Reshaping a minibinder against a DUF4232 protein

Our target is a DUF4232 domain-containing protein from Streptomycetaceae.

The target sequence is: MIPRTRTAALTAAALLAAATAVGATHSPQAAPLTPPCTAADLRLSLGQEEYAAGSIFIPVNFTNTSTRVCSLRGYPGVSVLDAGHQQIGSPATHSSSPTTTVTVDPGQTVSATIRTNNAAVAPDCRPLPDYIGIYPPASFQQVLLPYQLLICGAFETSPVQVAG

The starting binder is: DEEELTIRISIDGDTLSVSVNGGDPEVVDLSEDRDSVRIDDDPYRVTVLVDGGRLAMQVTRDKDIVEMVKIDLADLRASGSELSITFRYKR

This is the structural model for those sequences.
């Protein structure tokens, strides 16, 4: 009967298991880690308000205006402030959406979404603010955007995600 | 077939008046720091908040926003103290 040991010797191509260990192990390698975006790398803006299911949704856009690829992960810190830059009420809570690390190419925009209720659904509204104050994820620098967002009931933000 | 929602806003001194489709006006005392009114014209609700010389108006139908308007009251006073807005919707 033909010995199958020759096919077992050809499964020395199972050296690919060792090769896979090379490719899959700790030591990669190698792709350089994408550095986190700093506040100086980013220009923030607000997108168009959208309305659904008794909620108001407002995108916060993070545009990489630097010349280097950088990354963002997690939730921005979001608050509303008066004309004297004093915080009105508590900061936005976090949605339960999973966080991911997003890579932001030069010129690319990624977004997080603010949610509040409309006044017909939640008539207990905060005093009208003069600014939205935003800390980009993992940043200690607050960016103020002039915008009078009426907060009624819920005040929540999503993590940063690829736009769209 | 269309529905019309006409909202009239006027200021006389410290009184802001809001009416919907020619109905009885609701009044806001502008000497207060903050005030709000709600006018129902089923299936629509007009909610007006005045705060610090600024007006935010939300029009809802079946509890979803169909219109959002923000007005600086100083601009309204400078432009004749009256504003009439007509929205048209399909049924």
């Amino acid at each position: 009967m033909i010995p199958r040991t020759r096919t077992a010797a050809l499964t020395a191509a199972a050296l690919l298991a060792a090769a896979t260990a090379v490719g899959a192990t700790h030591s990669p390698q190698a792709a350089p880690l994408t550095p986190p975006c700093t506040a100086a790398d980013l220009r923030l803006s607000l997108g168009q308000e959208e309305y659904a299911a008794g909620s108001i949704f407002i995108p916060v856009n993070f545009t990489n205006t630097s010349t280097r690829v950088c990354s963002l992960r997690g939730y921005p810190g979001v608050s509303v402030l008066d004309a004297g830059h004093q915080q009105i009420g508590s900061p936005a809570t976090h949605s339960s959406s999973p966080t991911t690390t997003v890579t932001v190419d030069p010129g690319q925009t990624v977004s997080a979404t603010i949610r509040t209720n409309n006044a017909a659904v939640a008539p207990d509204c905060r005093p009208l603010p003069d600014y939205i104050g935003i800390y980009p994820p993992a940043s200690f620098q607050q960016v103020l955007l002039p915008y009078q967002l009426l907060i009624c009931g819920a005040f929540e933000t999503s993590p940063v995600q690829v736009a769209g | 077939d269309e529905e019309e929602l006409t909202i009239r806003i006027s200021i006389d001194g410290d009184t802001l008046s809001v009416s919907v489709n020619g109905g009885d006006p609701e009044v806001v005392d502008l000497s207060e720091d903050r005030d709000s009114v709600r006018i129902d014209d089923d299936p629509y609700r007009v909610t007006v908040l005045v705060d610090g010389g600024r007006l935010a108006m939300q029009v809802t139908r079946d509890k979803d926003i169909v219109e959002m308007v923000k007005i600086d009251l100083a601009d309204l006073r400078a432009s004749g103290s009256e504003l009439s807005i007509t929205f048209r919707y399909k049924r």

Every structure and every change in binding that follows is a computer prediction, and none has been observed in the laboratory.

We begin in a binder loop, with K63L. Relative to the starting design, this swap is predicted to make a better binder. The position hydrogen-bonds to target N118 through its backbone, which leucine does just as lysine did, so the contacts don't explain the gain. The variant becomes our incumbent, the best design so far and the one we build on.

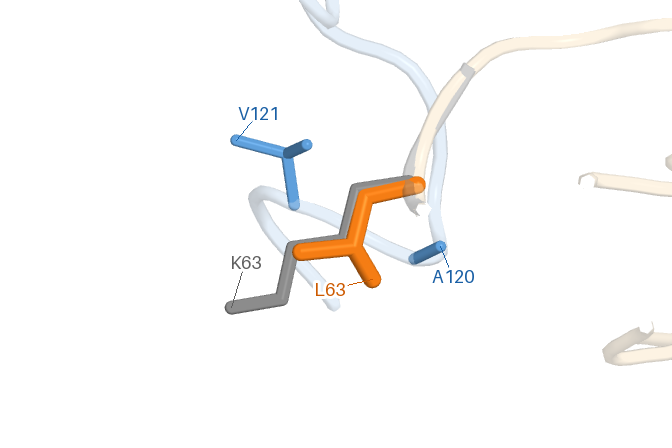
K63L near target A120 and V121, with the old side chain in gray, the new one in orange and target residues in blue. Here and below, any dashes link polar atoms that lie close in one sampled model; some don't hold up in repeat predictions, and the text doesn't count them.

On strand 5 of the binder, L49Y is predicted to weaken binding greatly. The leucine only grazes target L150, while tyrosine rests against it. So closer contact is no guarantee of improvement; perhaps the bulky ring and its hydroxyl fit poorly in this nonpolar spot.

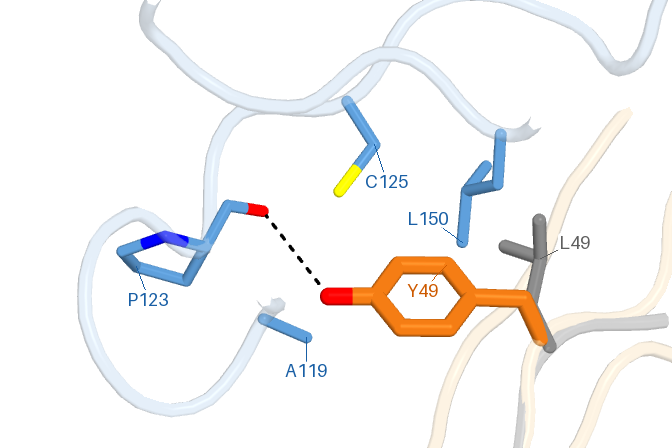
L49Y with target A119, P123, C125 and L150.

In the L49K variant, the modelled bond with the target is far weaker than in the incumbent. Lysine also reaches target L150, and binder R34 loses its hydrogen bond to the backbone of target C125. Taking tyrosine and lysine together, I would infer that this position prefers a modest, wholly nonpolar side chain. Leucine stays.

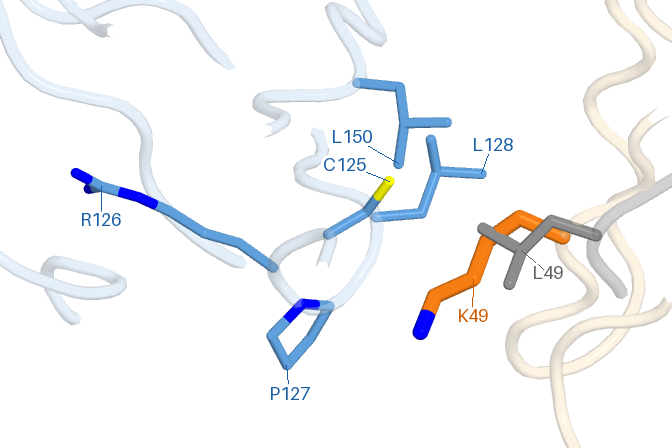
L49K with target C125, R126, P127, L128 and L150.

Now take R54P, L63F and D64K together. Relative to the incumbent, they are predicted to make a much poorer binder, with no reliable placement on the target. Consider what the old residues do. Binder R54, on strand 6, hydrogen-bonds to the backbone of target L128 and P129, lies against L128 and Q148, and forms a salt bridge with D130. Binder D64, on strand 7, touches target A52 and hydrogen-bonds to the backbone of A53 and G54. A proline in a strand and a reversed charge are both plausible culprits, but we cannot separate them from each other or from the loop swap.

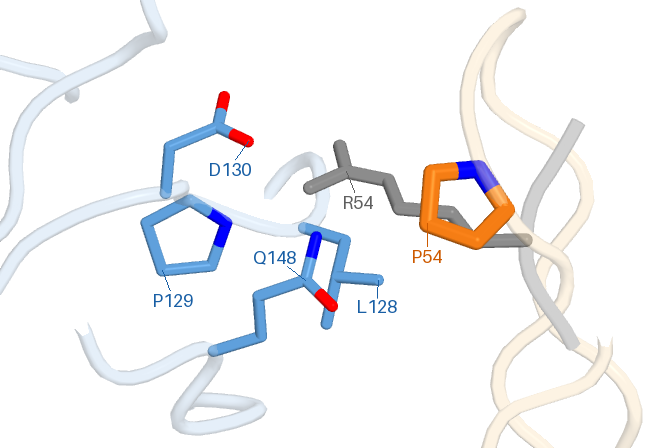
R54P with target L128, P129, D130 and Q148.

Back on strand 6, R54F alone is predicted to weaken binding sharply. Phenylalanine still lies against target L128 and Q148, but it cannot make the backbone hydrogen bonds or the salt bridge to D130. That suggests arginine's value lies in its charged, hydrogen-donating tip.

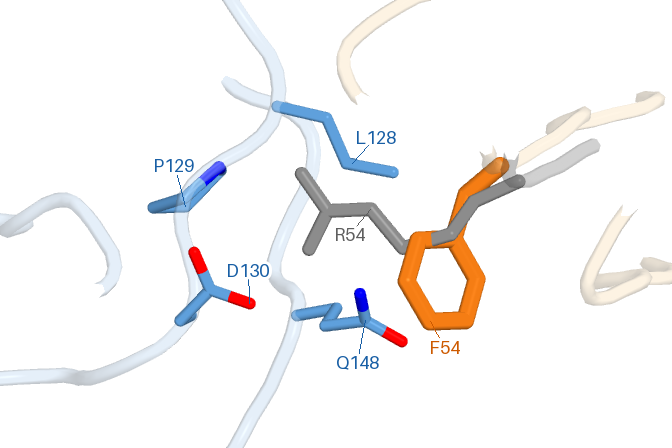
R54F with target L128, P129, D130 and Q148.

In the variant combining I7V, L63G and V69P, the computed bond is far weaker than in the incumbent, and the binder's position becomes uncertain. Binder I7, on strand 1, and V69, on strand 7, have no lasting contact with the target, while L63 supplies the backbone hydrogen bond to target N118. Proline may disrupt its strand, or glycine may loosen the loop, but no single swap can be blamed.

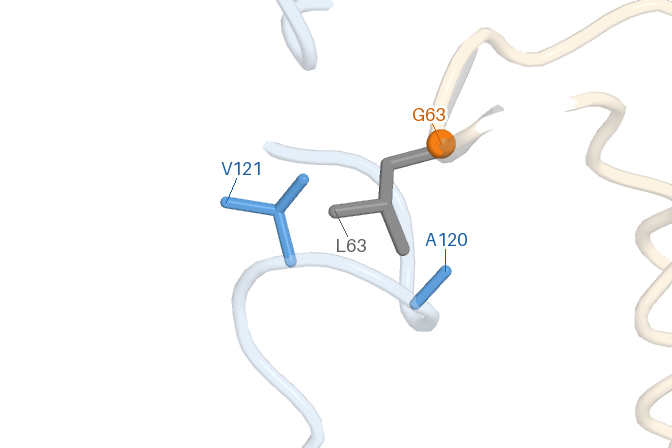
L63G with target A120 and V121, the variant overlaid on the earlier design's pose.

Relative to the incumbent, R54E is predicted to make a far poorer binder. Again there is no trustworthy complex to inspect. Glutamate cannot donate arginine's hydrogen bonds, and it would bring a negative charge toward target D130. Like the phenylalanine result, this points to a need for a positive hydrogen-bond donor here.

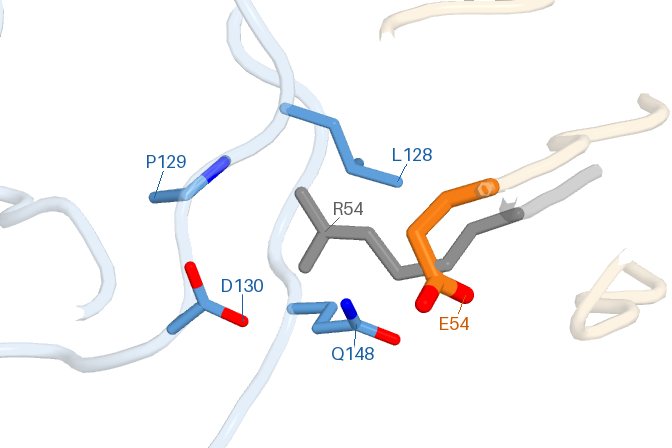
R54E with target L128, P129, D130 and Q148.

On strand 7, I65K is predicted to weaken binding. The isoleucine nestles against target Y51, I56 and N118, whereas lysine keeps no stable contact. Binder T60 and V66 pick up contacts with target N118 and Y51 respectively, but binder R54 leaves target Q148, and binder D64 loses its hydrogen bond to target G54. This largely hydrophobic patch seems a poor home for a charge.

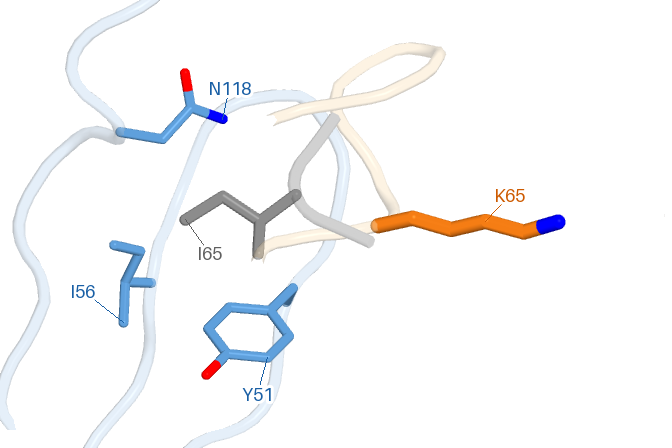
I65K with target Y51, I56 and N118.

In the M68W variant, further along that strand, the modelled bond is much weaker than in the incumbent. Methionine leans on target Y51; tryptophan gives that up for a hydrogen bond to target E49, and binder R54 again loses touch with target Q148. The large, rigid ring may fit where flexible methionine does only by disturbing its surroundings.

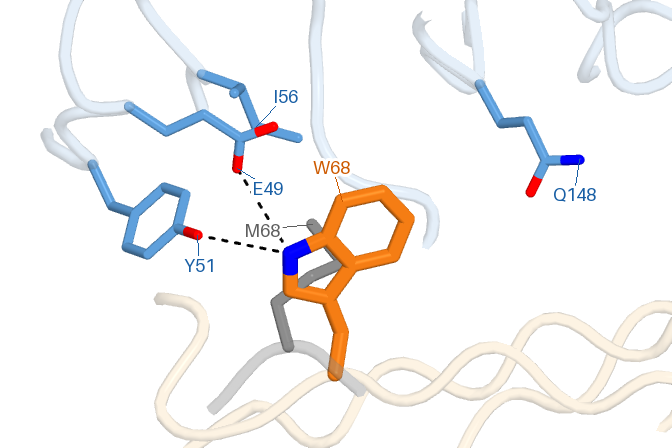
M68W with target E49, Y51, I56 and Q148.

Relative to the incumbent, T47E, on strand 5, is expected to make a far poorer binder. Threonine and glutamate both sit against target A119, so the contacts alone show little. A likely reason is that alanine's methyl group offers nothing to compensate a charge held beside it.

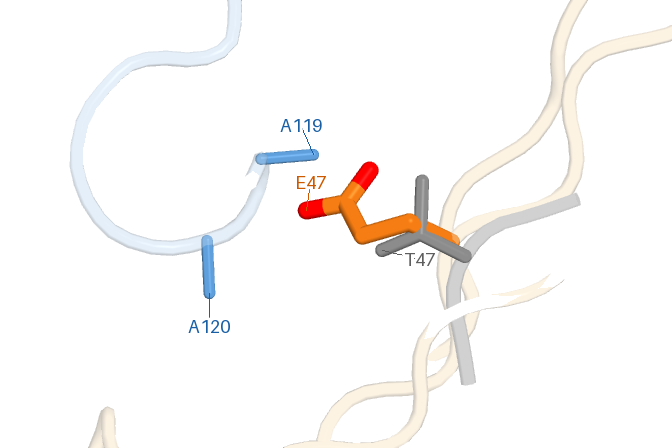
T47E with target A119 and A120.

On strand 6, T60V is predicted to strengthen binding. Valine has threonine's shape with a methyl in place of the hydroxyl, and it keeps the contact with target A120 while adding target N118. Nearby, binder L63 gains a backbone-to-backbone hydrogen bond with target G54, and binder D64 now touches target Y51 and hydrogen-bonds to the backbone of A52. A less polar side chain apparently lets this region settle closer. We carry T60V forward.

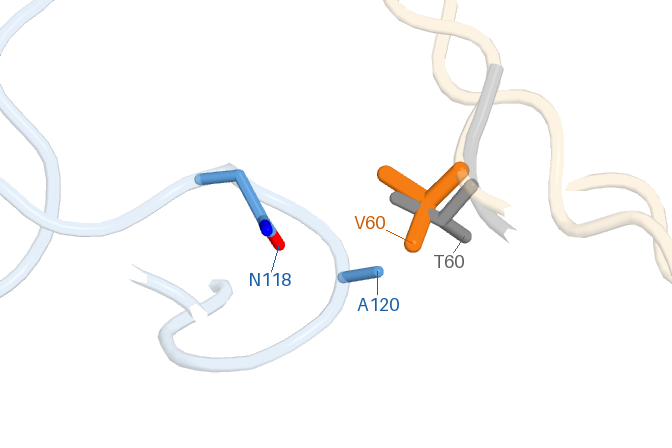
T60V with target N118 and A120.

In the A56V variant, on the same strand, the computed bond is stronger than in the incumbent. Both residues touch target L128, but valine offers more nonpolar surface and generally suits a strand better, and either could help. Binder L49 now meets target L150, although binder L63 loses its new bond to target G54. This variant takes over as the incumbent.

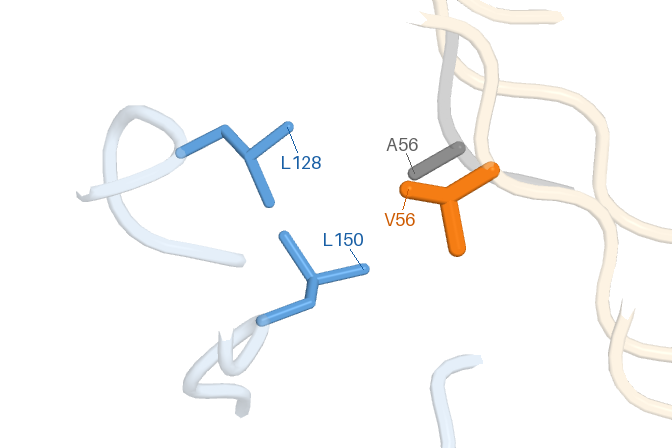
A56V with target L128 and L150.

Relative to that incumbent, T47V, K70R and F87V together are predicted to make a better binder. Binder V47 covers target A120 as well as A119, a nonpolar match consistent with glutamate's poor showing there. Binder R70, on strand 7, keeps the salt bridge to target E49 but loses lysine's hydrogen bond to the backbone of Q148. Position 87, on strand 8, has no lasting target contact either way. Elsewhere, binder R38 gains contact and a backbone hydrogen bond at target P123, while binder L49 slips off target L150. We keep all three swaps, and the credit belongs to the set.

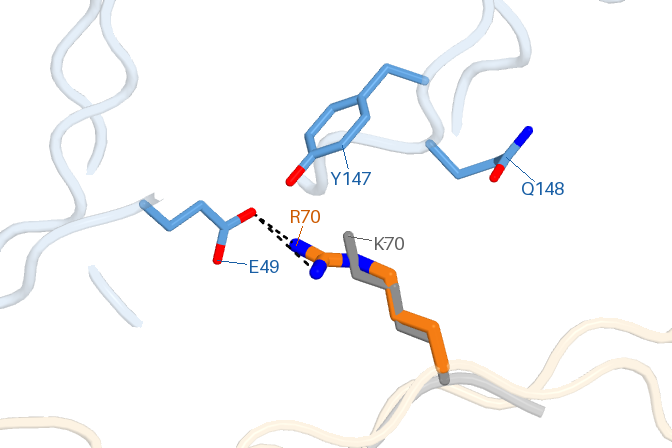
K70R with target E49, Y147 and Q148.

Returning to strand 7, I65V is predicted to leave binding about as it is. Valine, though a carbon shorter, still touches target Y51, I56 and N118. Set beside lysine, this suggests that nonpolar character matters more than exact size. With nothing gained, the incumbent keeps its isoleucine.

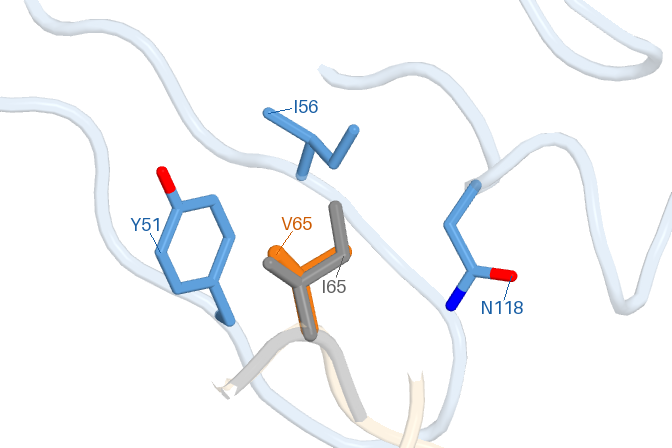
I65V with target Y51, I56 and N118.

In the variant with R34Q, R38Q and V60Q, the modelled bond is weaker than in the incumbent. On strand 4, binder Q34 keeps arginine's hydrogen bond to the backbone of target R126 but misses C125. Binder Q38 loses arginine's bonds to the backbone of target A119 and P123 and merely brushes A120. Binder Q60 trades valine's nonpolar contacts for a hydrogen bond to target N118. Other contacts shift in both directions, with binder L49 gaining some and binder D64 losing some, so we cannot assign the loss to one swap.

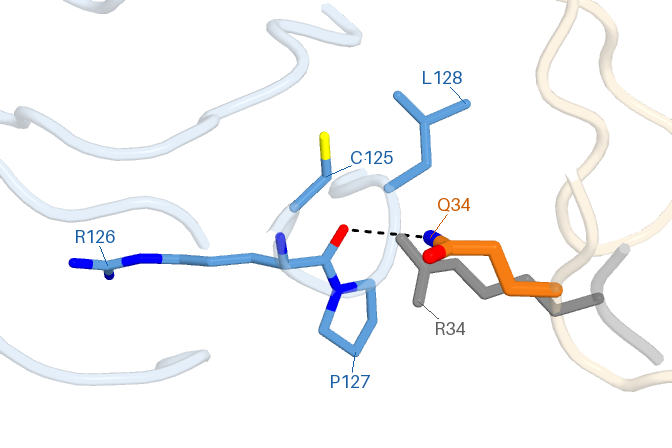
R34Q with target C125, R126, P127 and L128.

Relative to the incumbent, Q58S, on strand 6, is predicted to make a much poorer binder. Glutamine lies along target N118 and hydrogen-bonds to the backbone of A119; serine, presumably too short, does neither. The effect spreads: binder R34 and R38 lose hydrogen bonds to target R126 and P123 respectively, and binder V60 leaves target N118, although binder M68 regains target Y51. Glutamine may help hold this whole stretch in position.

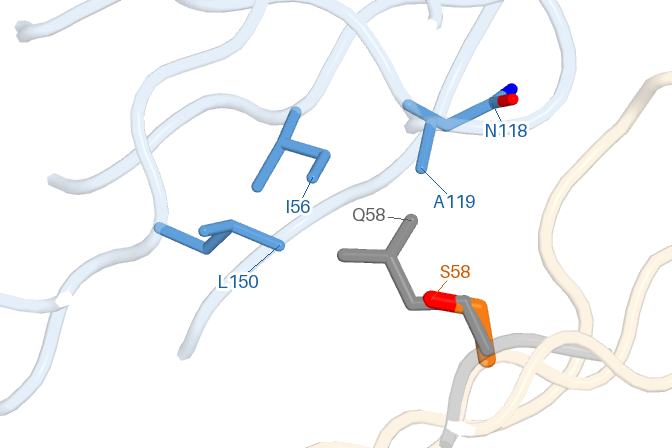
Q58S with target I56, N118, A119 and L150.

On strand 4, R38L is predicted to leave binding essentially unchanged. Leucine gives up the hydrogen bonds to the backbone of target A119 and P123 and only skims A120, while binder L49 recovers contact with target L150. Either that compensates, or those bonds are worth less than they look. The incumbent stands.

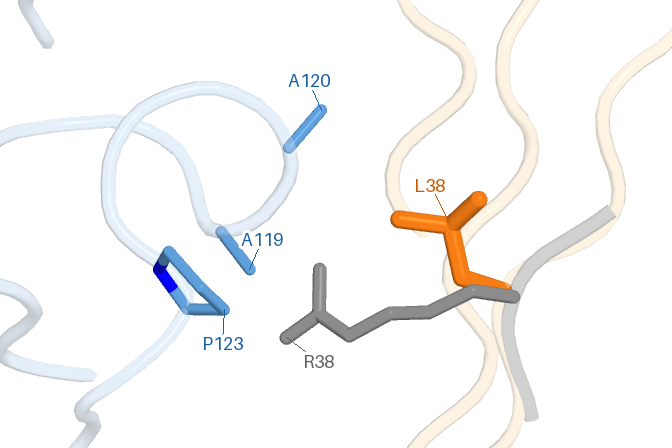
R38L with target A119, A120 and P123.

In the R45N variant, on strand 5, the computed bond is about as strong as in the incumbent. Arginine rests against target A120, which asparagine hardly reaches. Binder L63 regains its bond to target G54, and binder M68 replaces D64 against target Y51. Arginine's contact seems dispensable, but the swap brings no advantage and we leave it behind.

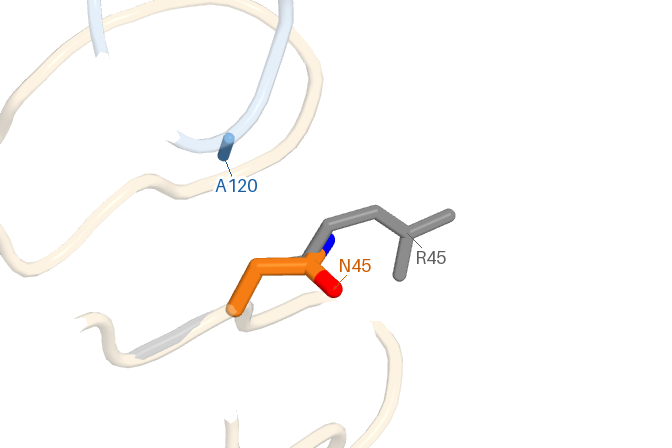
R45N with target A120.

The best design, then, carries K63L, T60V, A56V, T47V, K70R and F87V. It is predicted to bind far better than the starting design, with a confidently modelled interface.

Its sequence is: DEEELTIRISIDGDTLSVSVNGGDPEVVDLSEDRDSVRIDDDPYRVVVLVDGGRLVMQVVRDLDIVEMVRIDLADLRASGSELSITVRYKR

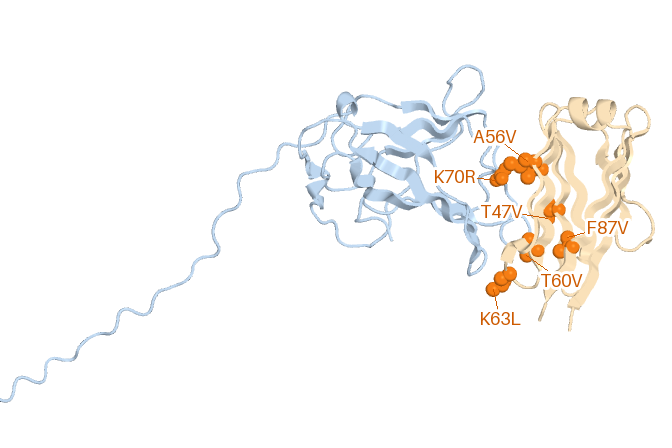
The whole final complex, with the target in pale blue, the binder in pale orange and side chains that differ from the start as orange spheres.

So what does this target want? The predictions favor a binder sheet that combines long polar side chains with compact nonpolar ones. The clearest polar requirements are binder R54, reaching target D130 and the backbone of L128 and P129, and binder Q58, reaching target N118 and A119. Binder R34, D51 and D64 also hydrogen-bond to the target's backbone, and binder R70 pairs with target E49, though none of these is tested alone.

Among the nonpolar positions, the predictions favor valine at binder 56 against target L128, valine at binder 60 against target N118 and A120, and isoleucine or valine at binder 65 against target Y51 and I56. Valine at binder 47 belongs to a favorable combination. Leucine is preferred at binder 49 and 63, and methionine over tryptophan at 68, while binder 38 and 45 tolerate the single swaps tried.

The predictions argue against lysine at binder 49 or 65, glutamate at 47, large rings at 49 or 68, a short side chain at 58, and losing the positive tip at 54. Strand prolines are suspect too, though they appear only alongside other swaps. On this surface, the modelled gains go with keeping the key polar links and fitting modest hydrophobic side chains around them.